Engineer: The target is a bacterial ferredoxin: MSHHLTEAVKACITACDECATECGNCFTHMVGKESSNDCPACCIECAAMCRMCADAMARNSPFQKEICALCAKICDWCAEQCDAHDMDHCKRCAEACRRCAEACRSMGG

The starting antibody Fv, numbered sequentially with H: for heavy and L: for light (target residues go unprefixed), is: VH: QVQLVQSGAEVKKPGASVKVSCKASGYTFTELNIHWVRQAPGQGLEWMGRINPDSGYAKYAPRLQDRVTMTRDTSTSTVYMELSSLRSEDTAVYYCASFGDFGDYWGQGTTVTVSS VL: DVVMTQSPLSLPVTLGQPASISCKSSQSLVNYSGYSTLNWFQQRPGQSPRRLIYQVSNLEPGVPDRFSGSGSGTDFTLKISRVEAEDVGVYYCLQELNSPYLFGQGTRLEIK

Structure prediction before any mutation:
Amino acid sequence: MSHHLTEAVKACITACDECATECGNCFTHMVGKESSNDCPACCIECAAMCRMCADAMARNSPFQKEICALCAKICDWCAEQCDAHDMDHCKRCAEACRRCAEACRSMGG
Amino acid sequence: QVQLVQSGAEVKKPGASVKVSCKASGYTFTELNIHWVRQAPGQGLEWMGRINPDSGYAKYAPRLQDRVTMTRDTSTSTVYMELSSLRSEDTAVYYCASFGDFGDYWGQGTTVTVSS
Amino acid sequence: DVVMTQSPLSLPVTLGQPASISCKSSQSLVNYSGYSTLNWFQQRPGQSPRRLIYQVSNLEPGVPDRFSGSGSGTDFTLKISRVEAEDVGVYYCLQELNSPYLFGQGTRLEIK
Repeated sequence: MSHHLTEAVKACITACDECATECGNCFTHMVGKESSNDCPACCIECAAMCRMCADAMARNSPFQKEICALCAKICDWCAEQCDAHDMDHCKRCAEACRRCAEACRSMGG
Repeated sequence: QVQLVQSGAEVKKPGASVKVSCKASGYTFTELNIHWVRQAPGQGLEWMGRINPDSGYAKYAPRLQDRVTMTRDTSTSTVYMELSSLRSEDTAVYYCASFGDFGDYWGQGTTVTVSS
Repeated sequence: DVVMTQSPLSLPVTLGQPASISCKSSQSLVNYSGYSTLNWFQQRPGQSPRRLIYQVSNLEPGVPDRFSGSGSGTDFTLKISRVEAEDVGVYYCLQELNSPYLFGQGTRLEIK
């Protein structure tokens, strides 16, 4: 019987957790500041989605492929919005979102 | 004070490549995204792309993405824009700039002339 | 792509009189938080461009308060309350909500 928490699944869970953390940090540093785009609001969506995605993979949810596919889309959006900013927390968030989106695409097929 | 100083004018033949440099000073080099904007004679401004000097990640205008490459060298605090397969319509002044969260800074411009 | 259309393209103005420049976007520039975003740049003859206004109405440091920006959604305006000789140049709008970032065509302001 194959073990669900393969190295690939664990790596994707880790990418989602790191992304949620960086998105939360970016939001906290951006709240109350003017923004030229959807950052930091996108960080809220992305953090919530990444936490849901990590939990779904950990439970071997029957919906994990659909959740990962949506997570990748949200992470791509958030990465683009955050990459446009000069702030370090936005740049770190963008990099984490790109890594997460790539990992989630492989899980969602 | 923040300065962006660009390399000198270039004359190139069609089909060649050009690499323009933009040396940053007066701040921590990795803090500001750098945009490249060009302006053909008598024409308006065209955004070419931006680079994050910390990661090296670049985003290009789709119209140019097959021919443009942006890179950086953190040891010299310099970003580069390379445009390949040059055509006469690439004759322009090329600017590096930062116009983001921490202010507005422009290089002096680099004239690139493409002629046979 | 978000296309930016400026009018007029040429704007002769009598010194001391007001000037008004329009910029229209092909798509809404309202961000996720419900705020509109648009920047204005000025390029004086023989100089590099500079940003005058960010996020519709915020002046850059050192920009005189005779400049103002307004608008929302798809329609934006740059105004100069009393044009001075140093205001000669070309004015561009730019949105940074979604790449690729496309400048407006430019409005050439001249003293007649």

Analyst: Every structure and binding outcome here is predicted, and none is measured.

Engineer: In trial 1, would the binder do better or worse after H:E31D, H:L32G, H:G100L and L:T37D?

Analyst: Far worse, by prediction, with no reliable pose. Originally H:L32 rests against D86 and L:T37 hydrogen-bonds to the S36 backbone. Glycine may give up useful packing, but no replacement is isolated.

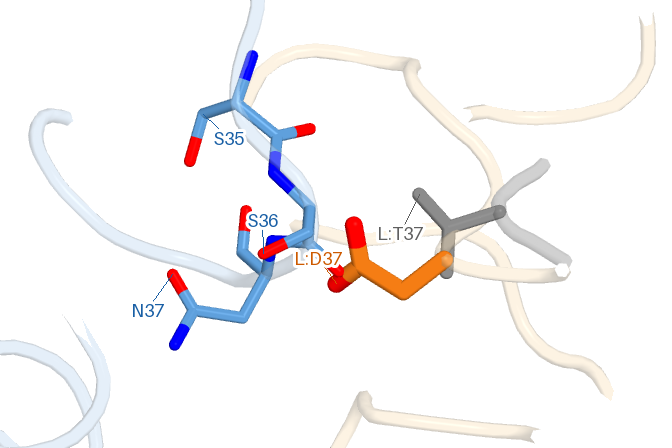
L:T37D near S35, S36 and N37, overlaid on the earlier pose, with the old side chain gray, the new orange and target residues blue. These views use one predicted model apiece and draw its polar contacts as dashes; the text follows the consensus of the predictions, so the two can differ.

Engineer: What's the effect of H:T30I?

Analyst: Neutral, as modelled. This CDR-H1 position bonds to K91 through its backbone, which isoleucine does equally.

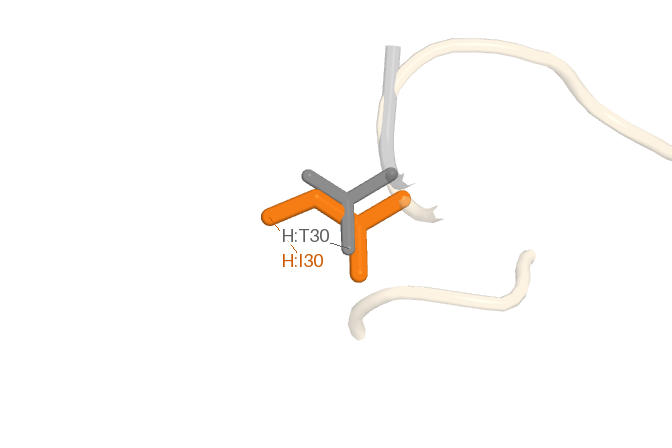
H:T30I, with no target residue close enough to draw.

Engineer: Up, down or flat: binding after H:S55N, L:Y32N, L:Q55L and L:L97F?

Analyst: Down, in the prediction. H:N55 gains a hydrogen bond to E95, but L:N32 holds only D38, whereas tyrosine in CDR-L1 also reached A41, E45 and W77. L:L55 loses a bond to the S35 backbone, and L:F97 leaves N37 and Q81. Those losses probably outweigh the gain.

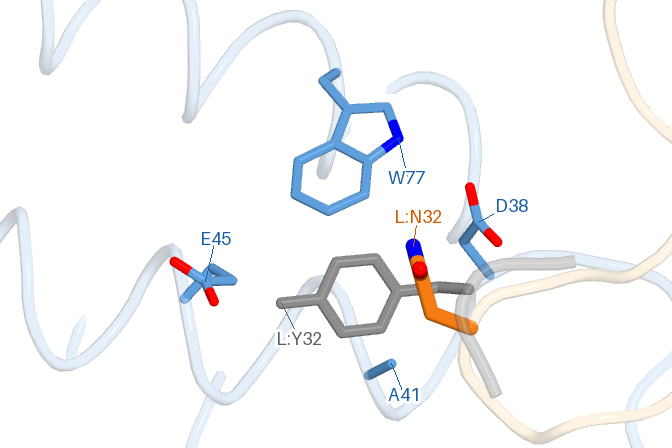
L:Y32N with D38, A41, E45 and W77.

Engineer: Do H:R50Y, H:D54H, H:Y57Q and L:T37N improve recognition?

Analyst: No, predicted recognition worsens sharply, and the pose becomes uncertain. In CDR-H2, H:R50 lay against A84 and H:Y57 against D83 and R98. Disturbing both could be costly, though the cause is unresolved.

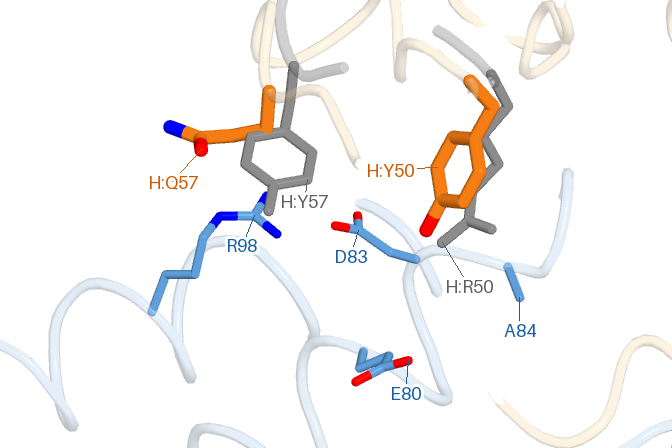
H:R50Y and H:Y57Q with E80, D83, A84 and R98.

Engineer: Better or worse with H:G100N, L:Y32E and L:N98I?

Analyst: Worse, the prediction suggests. L:E32 keeps the tyrosine's packing partners but trades its hydrogen bond to E45 for a like charge nearby, a plausible penalty. H:N100 only grazes the target, and L:I98 loses a faint contact with Q81.

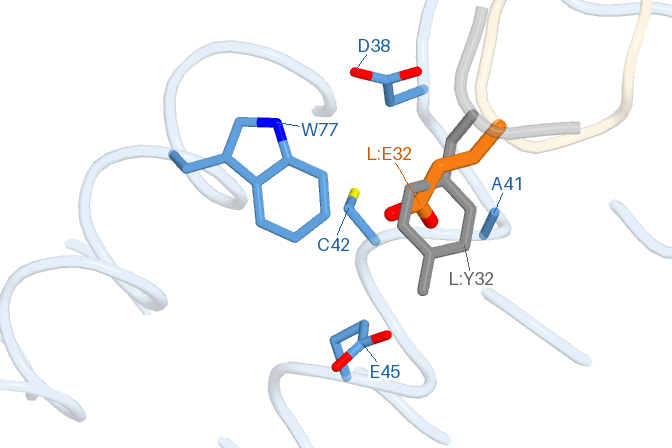
L:Y32E with D38, A41, C42, E45 and W77.

Engineer: What does L:Y101S do?

Analyst: Its computed effect is neutral. This CDR-L3 tyrosine only brushed A84, and serine makes no lasting contact. H:R50 and H:K59 gain salt bridges to E80, without net benefit.

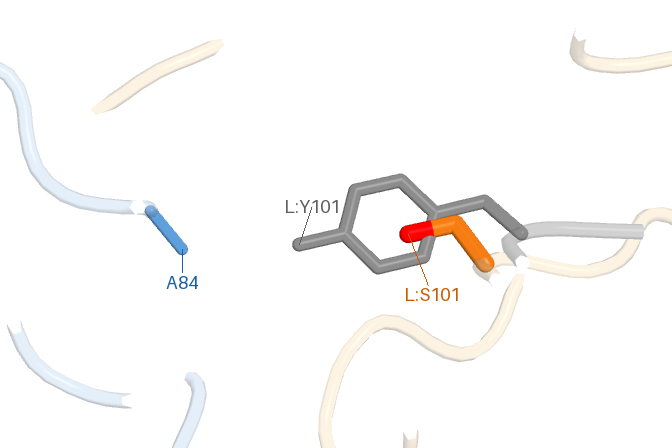
L:Y101S with A84.

Engineer: Which way does binding move after L:N31S, L:Y32S and L:Y101F?

Analyst: Down, as modelled. L:S31 preserves the N37 contacts, and L:F101 gives up only that brush with A84. L:S32 bonds to D38 but cannot reach A41, E45 or W77, again suggesting that this position needs length.

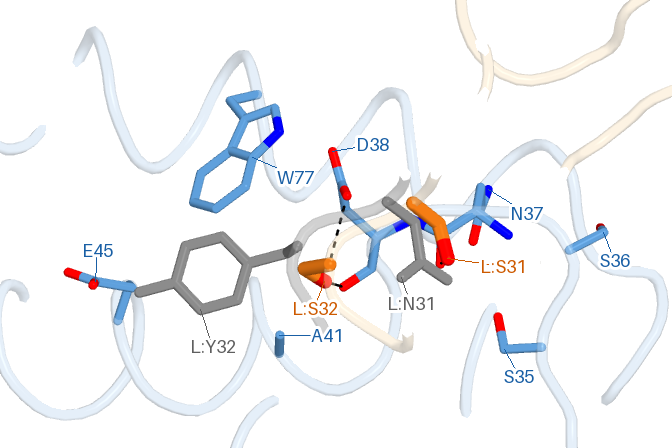
L:Y32S and L:N31S with N37, D38, A41, E45 and W77.

Engineer: Does L:S33N improve recognition?

Analyst: Yes, predicted recognition improves, making this the running best. Serine hardly reached A41. Asparagine sits against it and hydrogen-bonds to the backbone of N37, D38, C39 and A41. Its longer amide, both donor and acceptor, seems suited to this junction of loop and helix. L:Y35 also settles against E34.

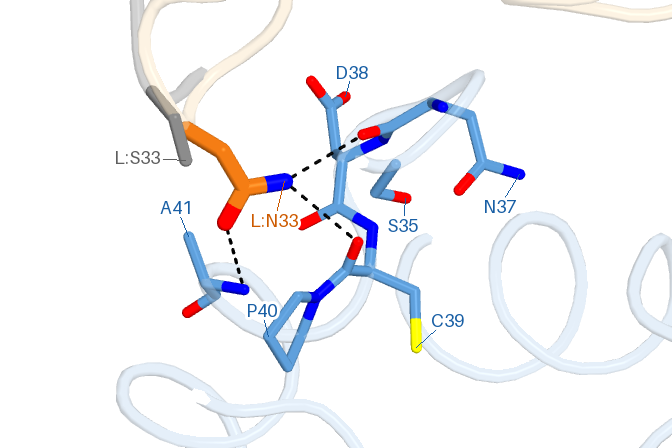
L:S33N with N37, D38, C39, P40 and A41.

Engineer: Building on that, is L:Y35F better or worse?

Analyst: Neither, predicted binding is similar. Either ring lies against E34, so the hydroxyl looks dispensable. The running best keeps tyrosine.

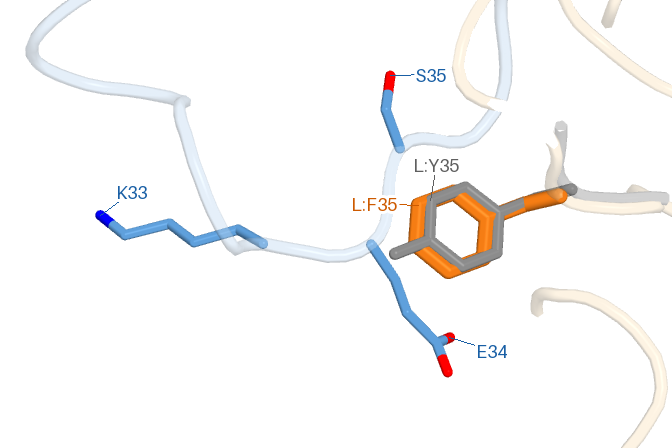
L:Y35F with K33, E34 and S35.

Engineer: What's the effect of H:T30D, H:S98G, H:G100A and L:L97Q?

Analyst: Strongly negative in the prediction, with no dependable pose. L:L97 touched N37 and bonded to Q81 through its backbone, while H:S98 and H:G100 skimmed D86. Changing glycines may reshape CDR-H3, but the contacts don't settle the cause.

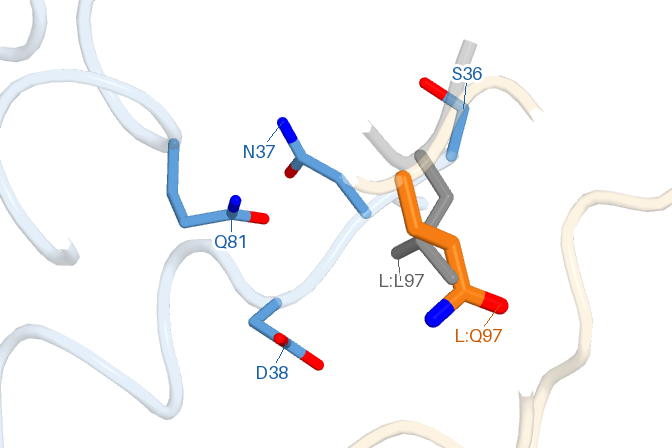
L:L97Q with S36, N37, D38 and Q81.

Engineer: Up, down or flat after H:D101E?

Analyst: Flat, as computed. Glutamate in CDR-H3 keeps the hydrogen bonds to H85 and the D86 backbone, the packing against H85 and M87, and the like charge near D86. Its own backbone bond to D86 goes, apparently at little cost. Aspartate stays.

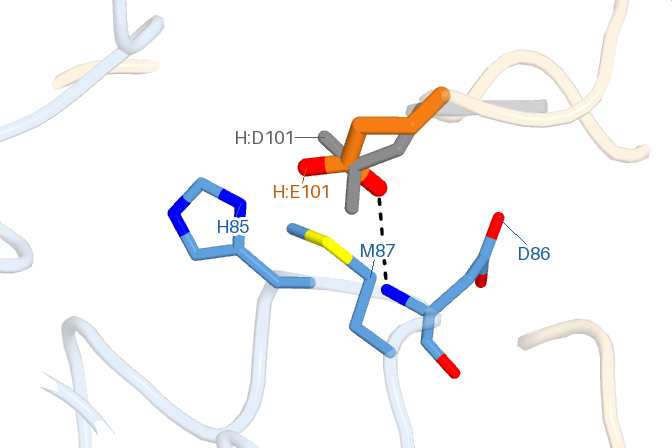
H:D101E with H85, D86 and M87.

Engineer: Do H:Y57F, H:D101S, L:E96D and L:S99W improve recognition?

Analyst: No, modelled recognition is far worse, and no trustworthy pose emerges. Serine may be too short to hold H85 and M87 as H:D101 did, and tryptophan puts bulk where L:S99 bonded to E80. Neither is tested alone.

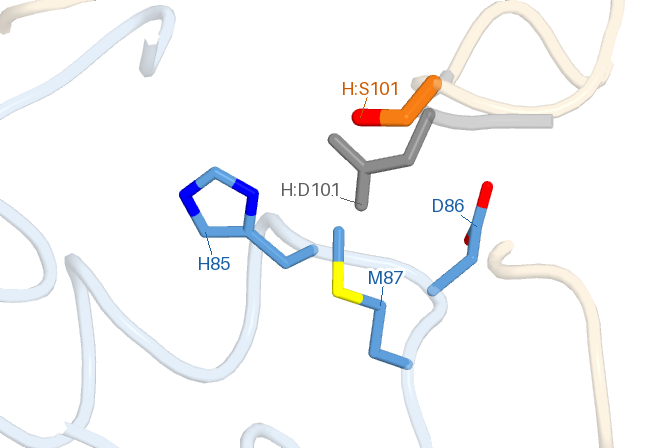
H:D101S with H85, D86 and M87.

Engineer: Would L:Y32R bind better or worse?

Analyst: Neither, it is expected to be similar. Arginine keeps D38 and W77, loses A41 and turns the E45 hydrogen bond into a salt bridge. That looks like an even trade, and it isn't carried forward from this trial.

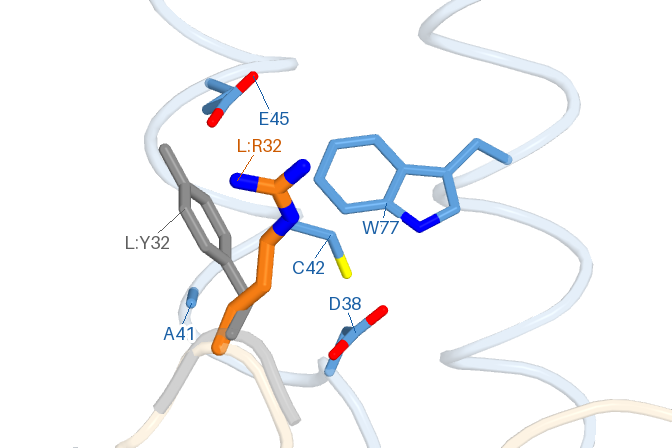
L:Y32R with D38, A41, C42, E45 and W77.

Engineer: What's the effect of H:E31K, L:Y32R and L:Q55V together?

Analyst: Positive, by prediction, and they join the running best. L:R32 again pairs with E45. L:V55 in CDR-L2 touches S36 as well as the glutamine's partner E34, and L:N33 gains a bond to S35. H:K31 keeps a backbone bond to K91, and its charge may suit this acidic surface. Since arginine alone was neutral, the gain presumably needs one or both companions.

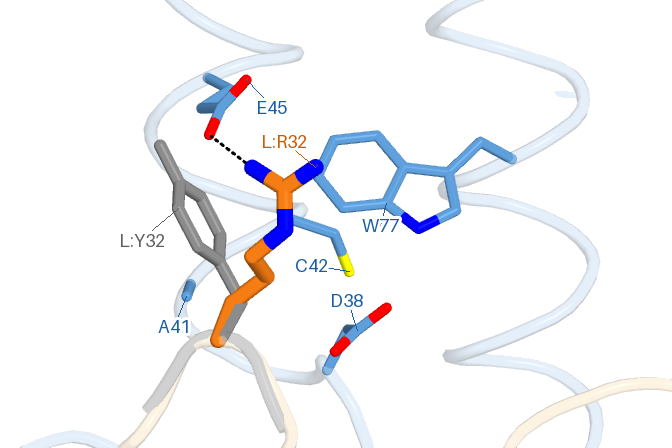
L:Y32R with D38, A41, C42, E45 and W77.

Engineer: Up, down or flat with H:D54K, H:S55T, H:D101E and L:Y35F?

Analyst: Up, as modelled, and all enter the running best. H:D54 had no stable contact, whereas lysine forms a salt bridge with E95, and H:T55 now nestles against E95 too. H:E101 holds H85 and M87, and L:F35 swaps S35 for K33. The backbone bonds from H:T30 and H:K31 to K91 disappear, as does a bridge from H:R50 to D83. H:D101E and L:Y35F were each neutral earlier, so the E95 contacts are the likelier explanation.

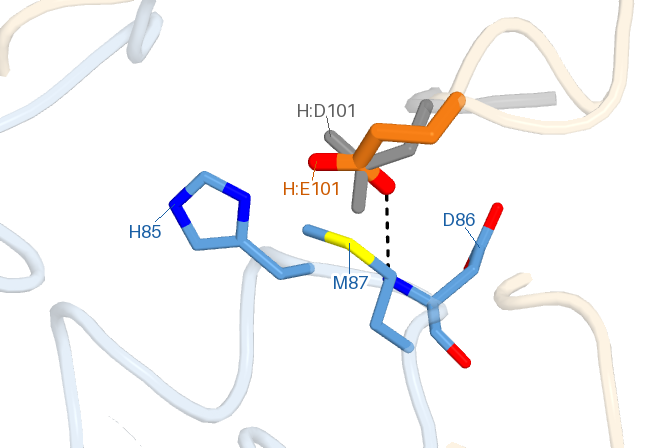
H:D101E with H85, D86 and M87.

Engineer: Do H:T55A, H:G100N, H:F102L and L:Y101I improve recognition?

Analyst: No, predicted recognition drops steeply. H:N100 gains a hydrogen bond to D86, but H:A55 leaves E95, H:L102 loses the ring's contact with M87, and L:I101 no longer skims A84. H:E101 and L:N33 also lose bonds to the backbones of D86 and D38 respectively. The smaller side chains may loosen the fit.

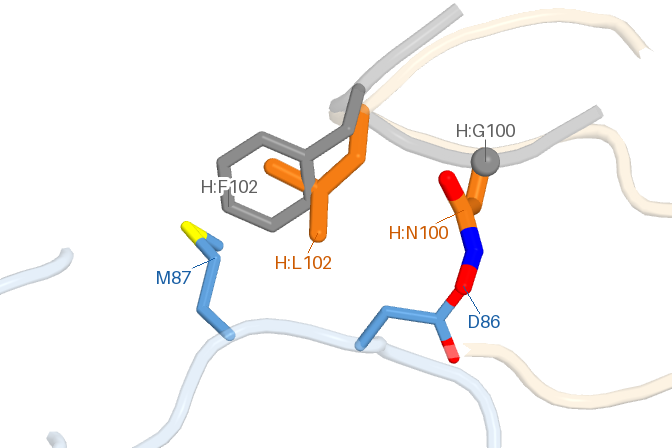
H:F102L and H:G100N with D86 and M87.

Engineer: Which design is best overall?

Analyst: The one from trial 15, predicted to bind far better than the start, with a confident interface. It carries H:E31K, H:D54K, H:S55T, H:D101E, L:Y32R, L:S33N, L:Y35F and L:Q55V: VH: QVQLVQSGAEVKKPGASVKVSCKASGYTFTKLNIHWVRQAPGQGLEWMGRINPKTGYAKYAPRLQDRVTMTRDTSTSTVYMELSSLRSEDTAVYYCASFGEFGDYWGQGTTVTVSS VL: DVVMTQSPLSLPVTLGQPASISCKSSQSLVNRNGFSTLNWFQQRPGQSPRRLIYVVSNLEPGVPDRFSGSGSGTDFTLKISRVEAEDVGVYYCLQELNSPYLFGQGTRLEIK

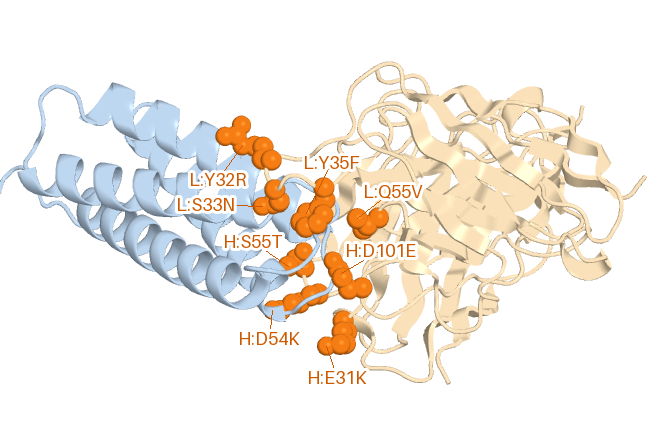
The final complex, target pale blue and binder pale orange, with side chains that differ from the start as orange spheres.

Engineer: What does this target want from a binder?

Analyst: In CDR-L1, the predictions favor asparagine at L:33 for the backbone between N37 and A41, the only gain traced to a single replacement. They favor tyrosine or arginine at L:32, spanning D38, E45 and W77, and accept either tyrosine or phenylalanine at L:35 against E34.

On the heavy chain, they favor aspartate or glutamate at H:101 for H85, phenylalanine at H:102 over D86 and M87, and lysine at H:54 with threonine at H:55 for E95. H:L32, H:N33, H:R50, H:N52 and H:Y57 remain in place along the stretch from D83 to R98.

They lean against short or acidic side chains at L:32, smaller ones at H:101 or H:102, and replacing H:G100 or L:L97, though all those warnings come from combined replacements.